# Fitting an antibody to a DUF1311 protein

How do you grip a surface that is greasy in one place and polar right next door? That was the problem posed by our target, a DUF1311 domain-containing protein from Erythrobacteraceae. Its site combined methionine-rich helices, scattered charges and a glycine-rich loop with exposed backbone.

Here was the target: MTILTSSLLMIAAAGSPSAACADPTTQADMNRCAGLDYEAADAELNRQWRITNDYMKAADASSRGMRGRTYAAVLLDAQRAWLKYRDTHCVSAGYQARGGSMQPMLVSMCRTRLTQERIEQLKQLTREGG

And here was the starting antibody Fv: VH: QVQLQQSGPGLVKPSGTLSLTCAVSGASIGYYDILSWVRQSPGRGLEWIGGILQGGYTPYSPSLKSRVTMSVDQPKNQFSLHLTSVTAADTAVYYCARGSFSGGYWGQGTLVTVSS VL: DIQLTQSPSSLSVSVGDRVTITCRASQAIKNDLAWYQQKPGKAPKLLLYAISNLASGVPSRFSGSGSGTDFTLTISSLQPEDFATYYCQHLEIGEFFGGGTKVEIK

Predicted complex (target, then binder):
């Protein structure tokens, strides 16, 4: 017995918030599940933002004699520009199915991907334990 | 140009596993691609088997889902269909497809015969 | 589940005829309705998407219309290359093709 239904168990164990997200079969379920994935990614982004922002504030405390914009100020500017980019670009990604039932799913998938990429960029800025 | 090329055996014994592969050329399989398998039996219409979306969603036709597995091999730019416990009712022409809402690319079709 | 019912299942027509094929959905759908043409031994070819938009390279004698549950494919003047089977599809994950309409000579 070399194959189990472990792929089905792993899908269920991957932590979809509802039974519909463990095995989505309709477009409505797919849209809802993609939205929940985005919400989870956005929550993780907010947690990582606090870590990276606090790291930059500590860098500012260690560099009080330096002129120019602070570490935290330039980080905030970059975050605001990135948020605008994410939300506007992902409208374009959804337009591949403009007016159709897949449109919300494509928007959410785009937002999730960009958010996960930004989380990694913010982690890299903290130099985690070099 | 983007092309989809199918491969896999055209003859499968009853109770065996049907395995097909679709190779994509001319473009990489992207995050937003919708990859699917569709079949058409003689005298019947088109029947959707299942799809793959990057991000972990693999919706399958409810009537087939207990026997269907699909996967993407990103390094090889390929996606695959496995249908287990086949019977004569699974004899059909199988098509892979890649596309979005506004159009898509289809493979050439593979006749798979389930015969004892 | 959404059921698509095509009518007629077949029709016999002559070159130059106006052909009308209908597709009825069991529930109202958005604009995600497509039409395909399939000739024997070939993969289906997309004709129309989002109800009325012509796919690339499709002649303007093909047109689509409809909303809600009722959709129509029209061929304004049938050409010899248009003898084929035509399918409607609800273009979303997990859903259905119509049963097909065979358009044949005579």
């Amino acid at each position: 017995m070399t194959i189990l239904t472990s792929s089905l168990l792993m899908i269920a164990a991957a932590g979809s918030p509802s039974a519909a997200c463990a095995d989505p079969t309709t477009q409505a379920d797919m849209n809802r599940c993609a939205g929940l994935d985005y919400e989870a990614a956005d929550a993780e982004l907010n947690r990582q933002w606090r870590i990276t922002n606090d790291y930059m504030k500590a860098a500012d405390a260690s560099s009080r004699g330096m002129r120019g914009r602070t570490y935290a100020a330039v980080l905030l500017d970059a975050q605001r520009a990135w948020l605008k980019y994410r939300d506007t670009h992902c409208v374009s990604a959804g337009y591949q199915a403009r007016g159709g039932s897949m449109q919300p799913m494509l928007v959410s998938m785009c937002r999730t991907r960009l958010t996960q990429e930004r989380i990694e960029q913010l982690k890299q800025l903290t130099r985690e334990g070099g | 140009q983007v092309q989809l090329q199918q491969s896999g055996p055209g003859l499968v014994k009853p109770s065996g596993t049907l395995s097909l592969t679709c190779a994509v050329s001319g473009a990489s399989i992207g995050y937003y691609d919708i990859l699917s398998w569709v079949r058409q039996s003689p005298g019947r219409g088109l029947e959707w088997i299942g799809g793959i979306l990057q991000g972990g969603y693999t919706p399958y036709s409810p009537s087939l889902k207990s026997r269907v597995t699909m996967s993407v091999d990103q390094p090889k730019n390929q996606f695959s269909l496995h249908l287990t416990s086949v019977t004569a009712a699974d004899t059909a022409v199988y098509y892979c497809a890649r596309g979005s809402f506004s159009g898509g690319y289809w493979g050439q079709g593979t006749l798979v015969t389930v015969s004892s | 589940d959404i059921q698509l019912t095509q009518s007629p299942s077949s029709l016999s027509v002559s070159v130059g005829d106006r052909v009308t094929i209908t597709c009825r959905a069991s529930q109202a759908i958005k604009n995600d309705l497509a039409w395909y043409q399939q000739k024997p031994g070939k993969a289906p070819k997309l004709l129309l998407y989002a109800i009325s938009n012509l796919a690339s390279g499709v002649p303007s004698r093909f047109s689509g219309s409809g909303s809600g549950t009722d959709f129509t494919l029209t061929i304004s003047s049938l050409q010899p290359e248009d003898f084929a089977t035509y399918y409607c599809q609800h273009l979303e994950i997990g859903e259905f093709f119509g049963g097909g309409t065979k358009v044949e000579i005579k």

I'll label antibody residues heavy or light, and all others belong to the target. Numbering runs sequentially along each chain. Every structure and binding outcome here was predicted by a model of the interface, and none was measured. A script chose the replacements, building each mutant on the best design so far, which I'll call the template.

## Heavy Y32→V

Heavy Y32→V against the template: the predicted advantage went to the template. This CDR-H1 tyrosine had rested on C110, and with valine the model found no reliable placement. Perhaps the short side chain lacked the reach.

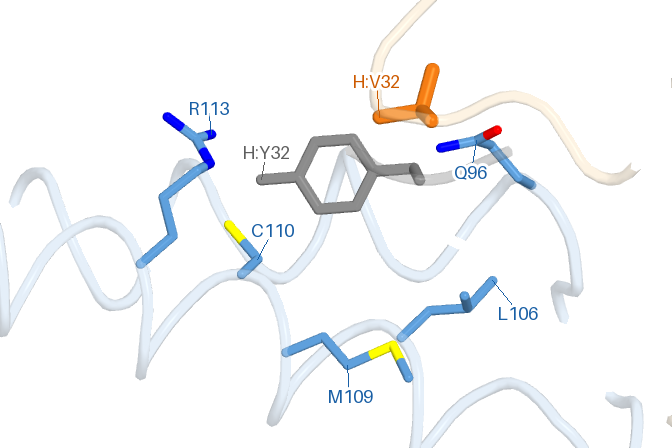
Heavy Y32→V near M109 and C110, with the old side chain gray, the new one orange and target residues blue. Only one of the repeated predictions is pictured each time, with dashes for its possible hydrogen bonds; the text counts only contacts that most of the models share.

## Heavy F101→Q + light I93→L + light G94→F

Per the model, this trio probably lowered affinity. Heavy F101 had covered Q96 and A97, light I93 had met Q27 and M30, and light G94 had grazed T25. The mutant's pose was uncertain, and no single replacement could be blamed.

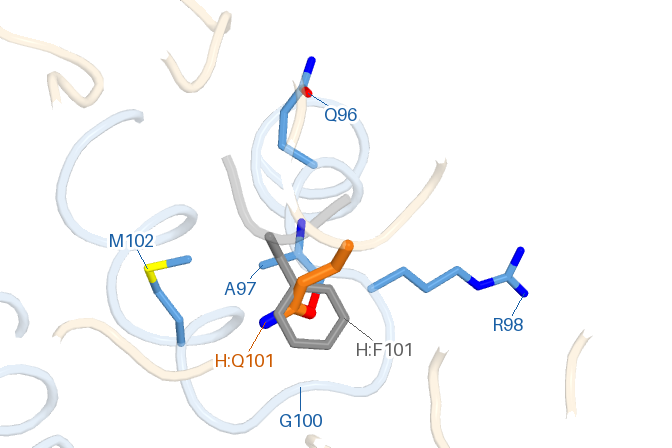
Heavy F101→Q beside Q96, A97 and M102.

## Heavy Y57→I

The antibody bearing heavy Y57→I was predicted to engage less tightly than the template. This CDR-H2 tyrosine had lain against P24, M30, C33 and A34, hydrogen-bonding to D37 and nearby backbone. Isoleucine offered neither ring nor hydroxyl, which may explain why no convincing pose emerged.

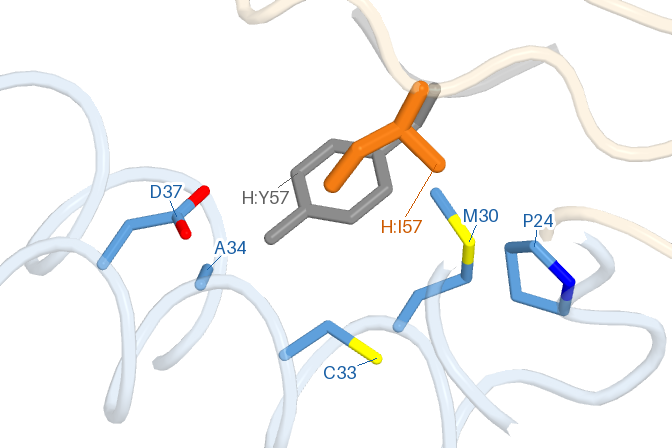
Heavy Y57→I among M30, A34 and D37.

## Heavy Q54→D

Heavy Q54→D versus the template was a computed tie. Glutamine had only brushed M109, whereas aspartate packed there and formed a salt bridge with R113. Contacts shifted elsewhere too, and losses such as heavy I34 leaving M102 may have offset the gain. The template stayed.

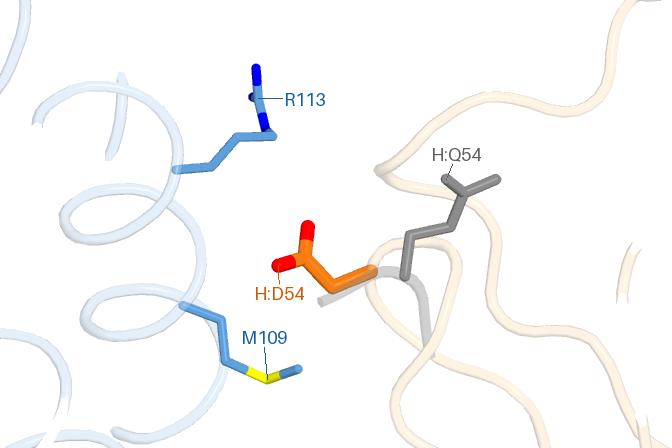
Heavy Q54→D near M109 and R113, with the old binder laid onto the new pose.

## Heavy Q54→D + heavy G56→K + light G94→F

According to the model, this combination probably boosted affinity, and it became the template. Heavy D54 leaned on M109. Both glycines had offered little contact, but now heavy K56 formed a salt bridge with D37, and light F94 spread over T25, T26 and M30. Since the aspartate alone had tied, the gain likely required at least one glycine replacement.

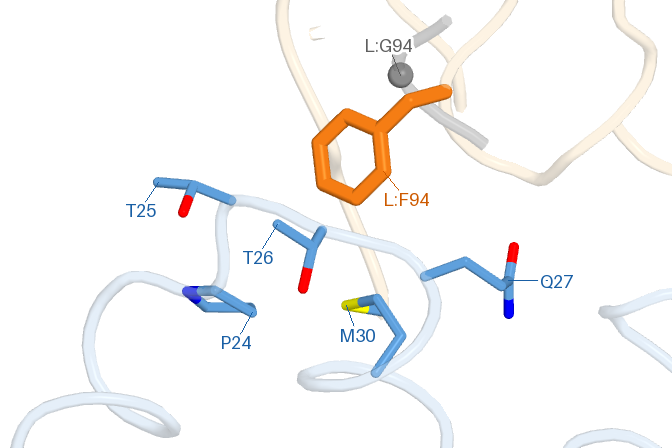
Light G94→F beside T25, T26 and M30.

## Heavy Y57→Q + light N31→Y + light L91→F

This mutant was expected to bind far less tightly than the template. It gave up heavy Y57's methionine packing and bond to D37, along with the light N31 amide that had bonded to the R98 and G100 backbone. Light L91 had merely skimmed M102. No dependable pose appeared, and the effects couldn't be separated.

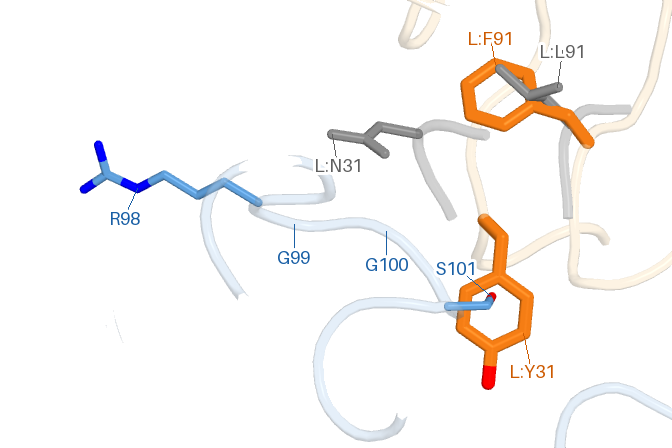
Light N31→Y + light L91→F with R98 through S101, the mutant laid onto the earlier pose.

## Light E92→Y

Light E92→Y against the template: a large predicted advantage to the template. The CDR-L3 glutamate had touched Q27 and hydrogen-bonded to S101. Tyrosine kept only Q27, and across the interface heavy L53 lost M105 and heavy F101 lost L106. I suspect the bulky ring disturbed the wider fit.

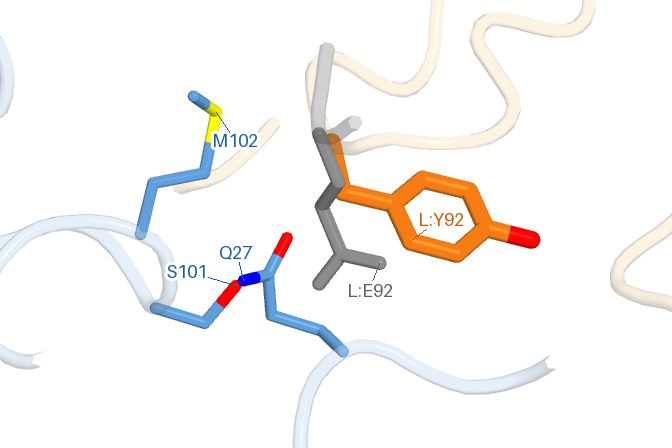
Light E92→Y near Q27, S101 and M102.

## Heavy Y32→I + light D32→A + light E92→K

The model suggested that these replacements weakened binding. Heavy I32 still reached A93 and Q96, but light A32 and light K92 lost the acids' hydrogen bonds to S101, and the antibody shifted. Releasing that loop was a plausible cause, though not an isolated one.

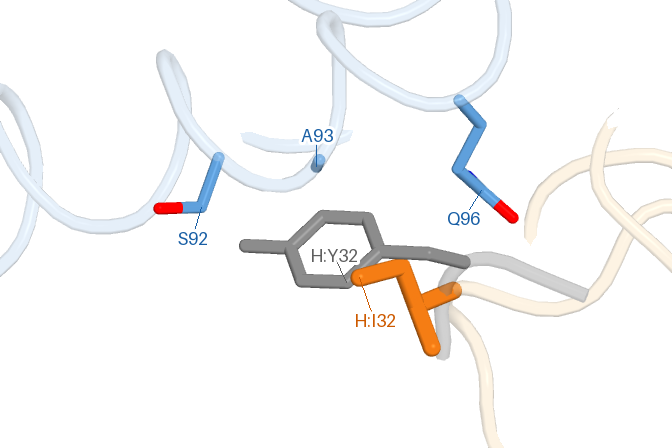
Heavy Y32→I near A93 and Q96, with the old binder laid onto the new pose.

## Heavy P59→A

With heavy P59→A, the modelled antibody held on more tightly, so alanine was carried forward. Proline had made no lasting contact, alanine hardly reached M30, and light I93 lost M105. The contacts didn't explain this gain.

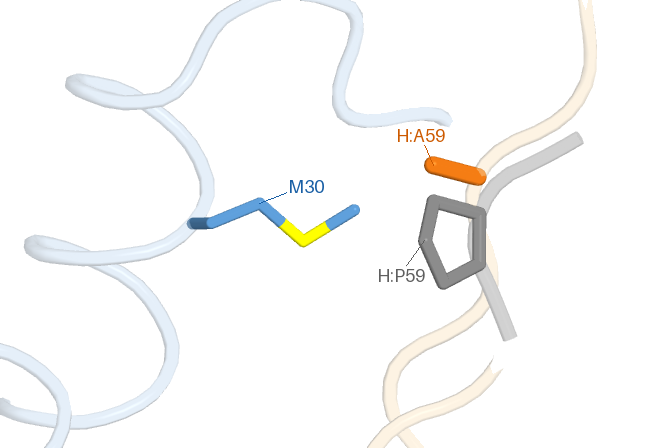
Heavy P59→A beside M30.

## Heavy L53→V + light D32→E + light E92→F

Between this mutant and the template, the prediction strongly favored the template. Heavy V53 traded M105 for M102, and light E32 preserved the aspartate's contacts. Light F92 made no bond to S101, while light N31 lost its bond to G100 and light I93 its bond to Q27. A ring at light 92 was again a suspect, although it had company.

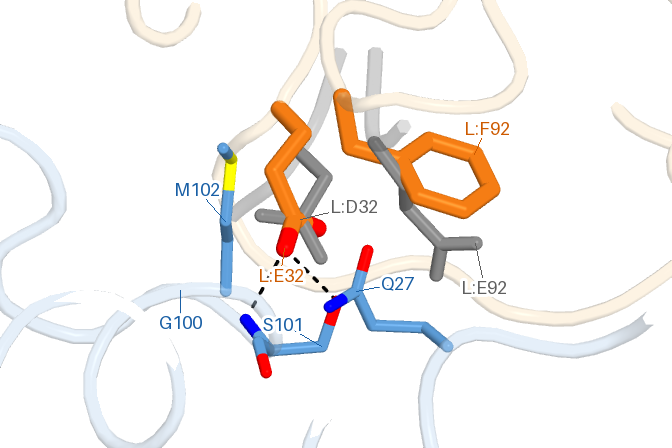
Light D32→E + light E92→F near Q27, G100 and S101.

## Heavy Y32→F

Per the model, heavy Y32→F probably left affinity unchanged, and tyrosine stayed. Phenylalanine retained A93, Q96 and M109 and added L106 and C110. Set beside the earlier valine, this suggested that the ring mattered more than its hydroxyl.

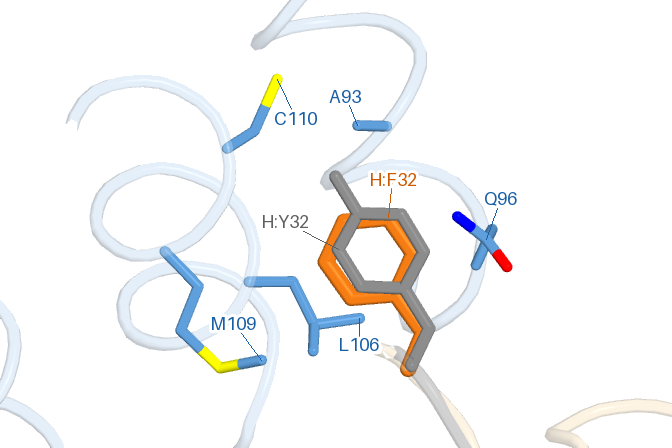
Heavy Y32→F among A93, Q96, L106, M109 and C110.

## Heavy Y57→V

The heavy Y57→V mutant had a looser predicted grip than the template. Valine touched M30 and M109 but lost A34, M105 and the hydrogen bond to D37. Next door, heavy K56 lost its salt bridge to D37, so the tyrosine may also have supported its neighbor.

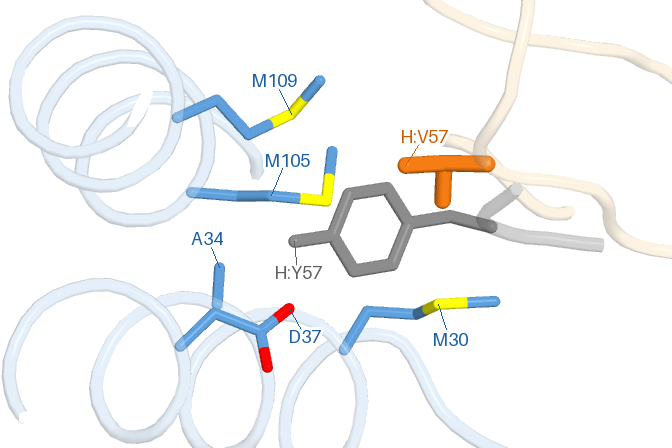
Heavy Y57→V near M30, D37 and M109.

## Light E92→D

Light E92→D and the template came out level in the calculation, so glutamate remained. The shorter acid kept Q27 and the bond to S101 while adding M102. Apparently glutamate's full length was unnecessary.

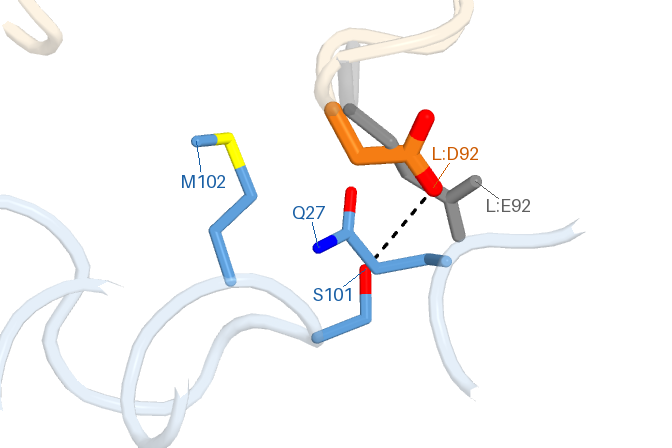
Light E92→D beside Q27, S101 and M102.

## Light E92→T

By the model's estimate, light E92→T probably raised affinity, and it joined the template. Threonine nestled against Q27 and M102 without the S101 hydrogen bond, so that bond seemed dispensable. Heavy D54 also paired with R113, but it had done so in tied mutants too. My reading is that a compact, uncharged side chain suited this spot.

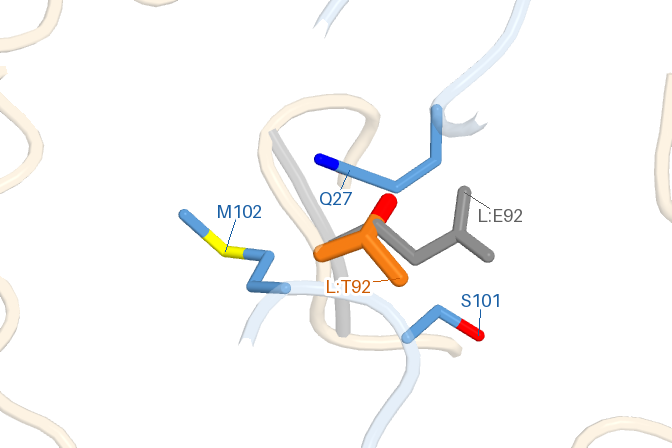
Light E92→T with Q27, S101 and M102.

## Heavy F101→Q

The antibody carrying heavy F101→Q was predicted to bind about as tightly as the template, which was kept. In CDR-H3, glutamine held Q96 and A97 but surrendered M102 and L106. Those greasy contacts apparently added little.

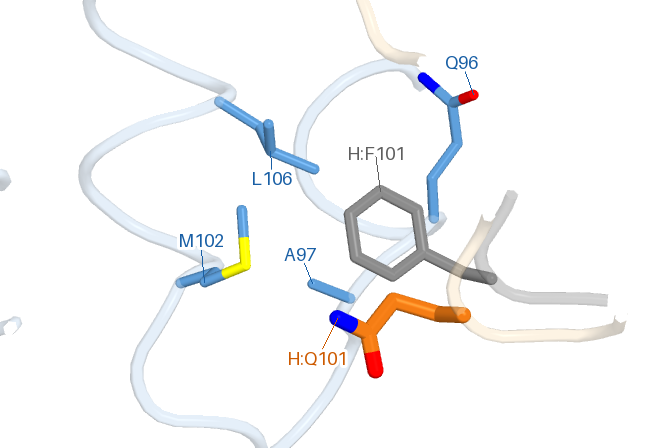
Heavy F101→Q near Q96, A97, M102 and L106.

## Heavy Y57→F + heavy F101→Y + light I93→V

This trio against the template: the computed advantage lay with the template. Heavy F57 packed broadly but couldn't hydrogen-bond to D37. Heavy Y101 lost L106, while light V93 kept Q27 and M30 and added M105. The missing hydroxyl at heavy 57 was my leading suspect, though its removal wasn't tested alone.

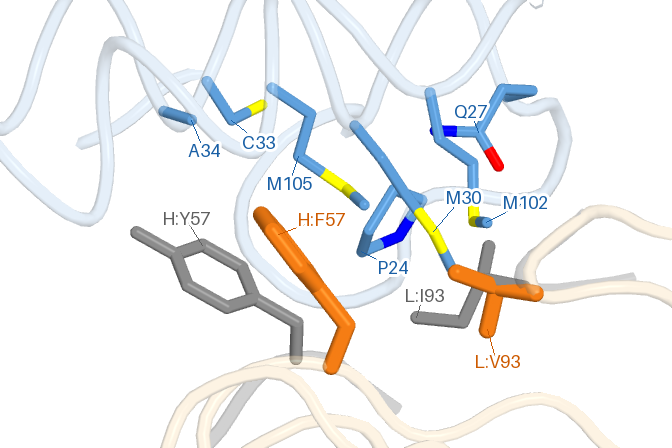
Heavy Y57→F + light I93→V near Q27, M30, A34 and M105.

## Heavy D54→Y

The model indicated that heavy D54→Y probably reduced affinity. Aspartate had engaged M109 and R113, whereas tyrosine found no stable partner. Heavy Y31 picked up M109, but seemingly that wasn't enough to compensate.

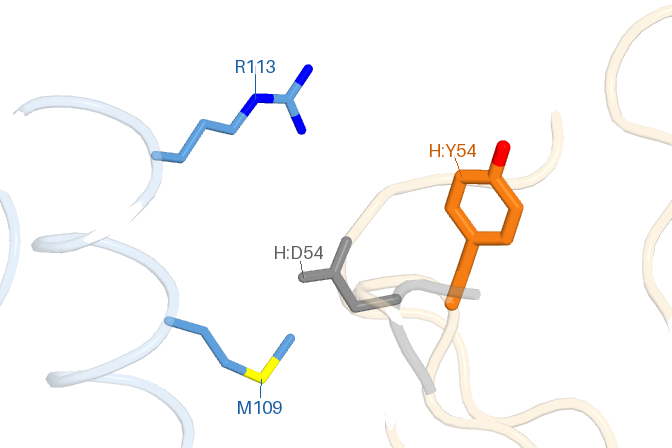
Heavy D54→Y beside M109 and R113.

## What this target asked of a binder

The best design carried heavy Q54→D + heavy G56→K + heavy P59→A + light E92→T + light G94→F. Its predicted binding was far better than the start's, and its interface was modelled with confidence.

Here was its sequence: VH: QVQLQQSGPGLVKPSGTLSLTCAVSGASIGYYDILSWVRQSPGRGLEWIGGILDGKYTAYSPSLKSRVTMSVDQPKNQFSLHLTSVTAADTAVYYCARGSFSGGYWGQGTLVTVSS VL: DIQLTQSPSSLSVSVGDRVTITCRASQAIKNDLAWYQQKPGKAPKLLLYAISNLASGVPSRFSGSGSGTDFTLTISSLQPEDFATYYCQHLTIFEFFGGGTKVEIK

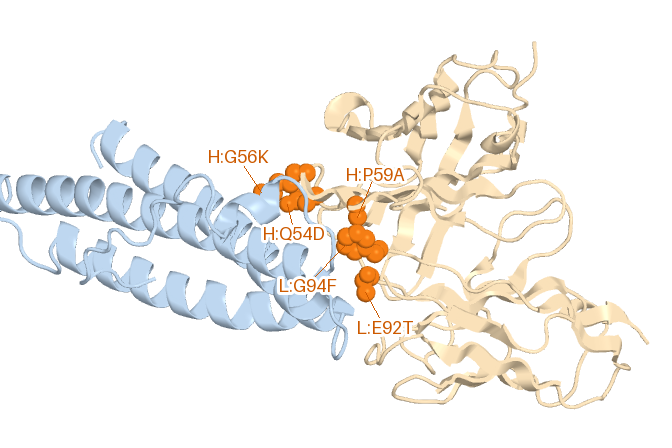
The final complex, with the target pale blue, the binder pale orange and side chains that differ from the start as orange spheres.

So what should you take home? Along the helices, the predictions favored an aromatic ring at heavy 32 and tyrosine at heavy 57, where it could both cover methionines and bond to D37. The preferred design also matched charges, with heavy D54 facing R113, heavy K56 facing D37 and heavy K65 facing D23, although no pairing was shown to help alone. Alanine beat proline at heavy 59, and heavy 101 tolerated glutamine.

On the light chain, the favored arrangement kept polar light N31 and light D32 against the glycine-rich loop, hydrophobic light I93 and light F94 over M30, and a small, neutral threonine at light 92.

The predictions disfavored valine at heavy 32, tyrosine at heavy 54, every mutant that replaced heavy Y57 and, especially, a bulky ring at light 92.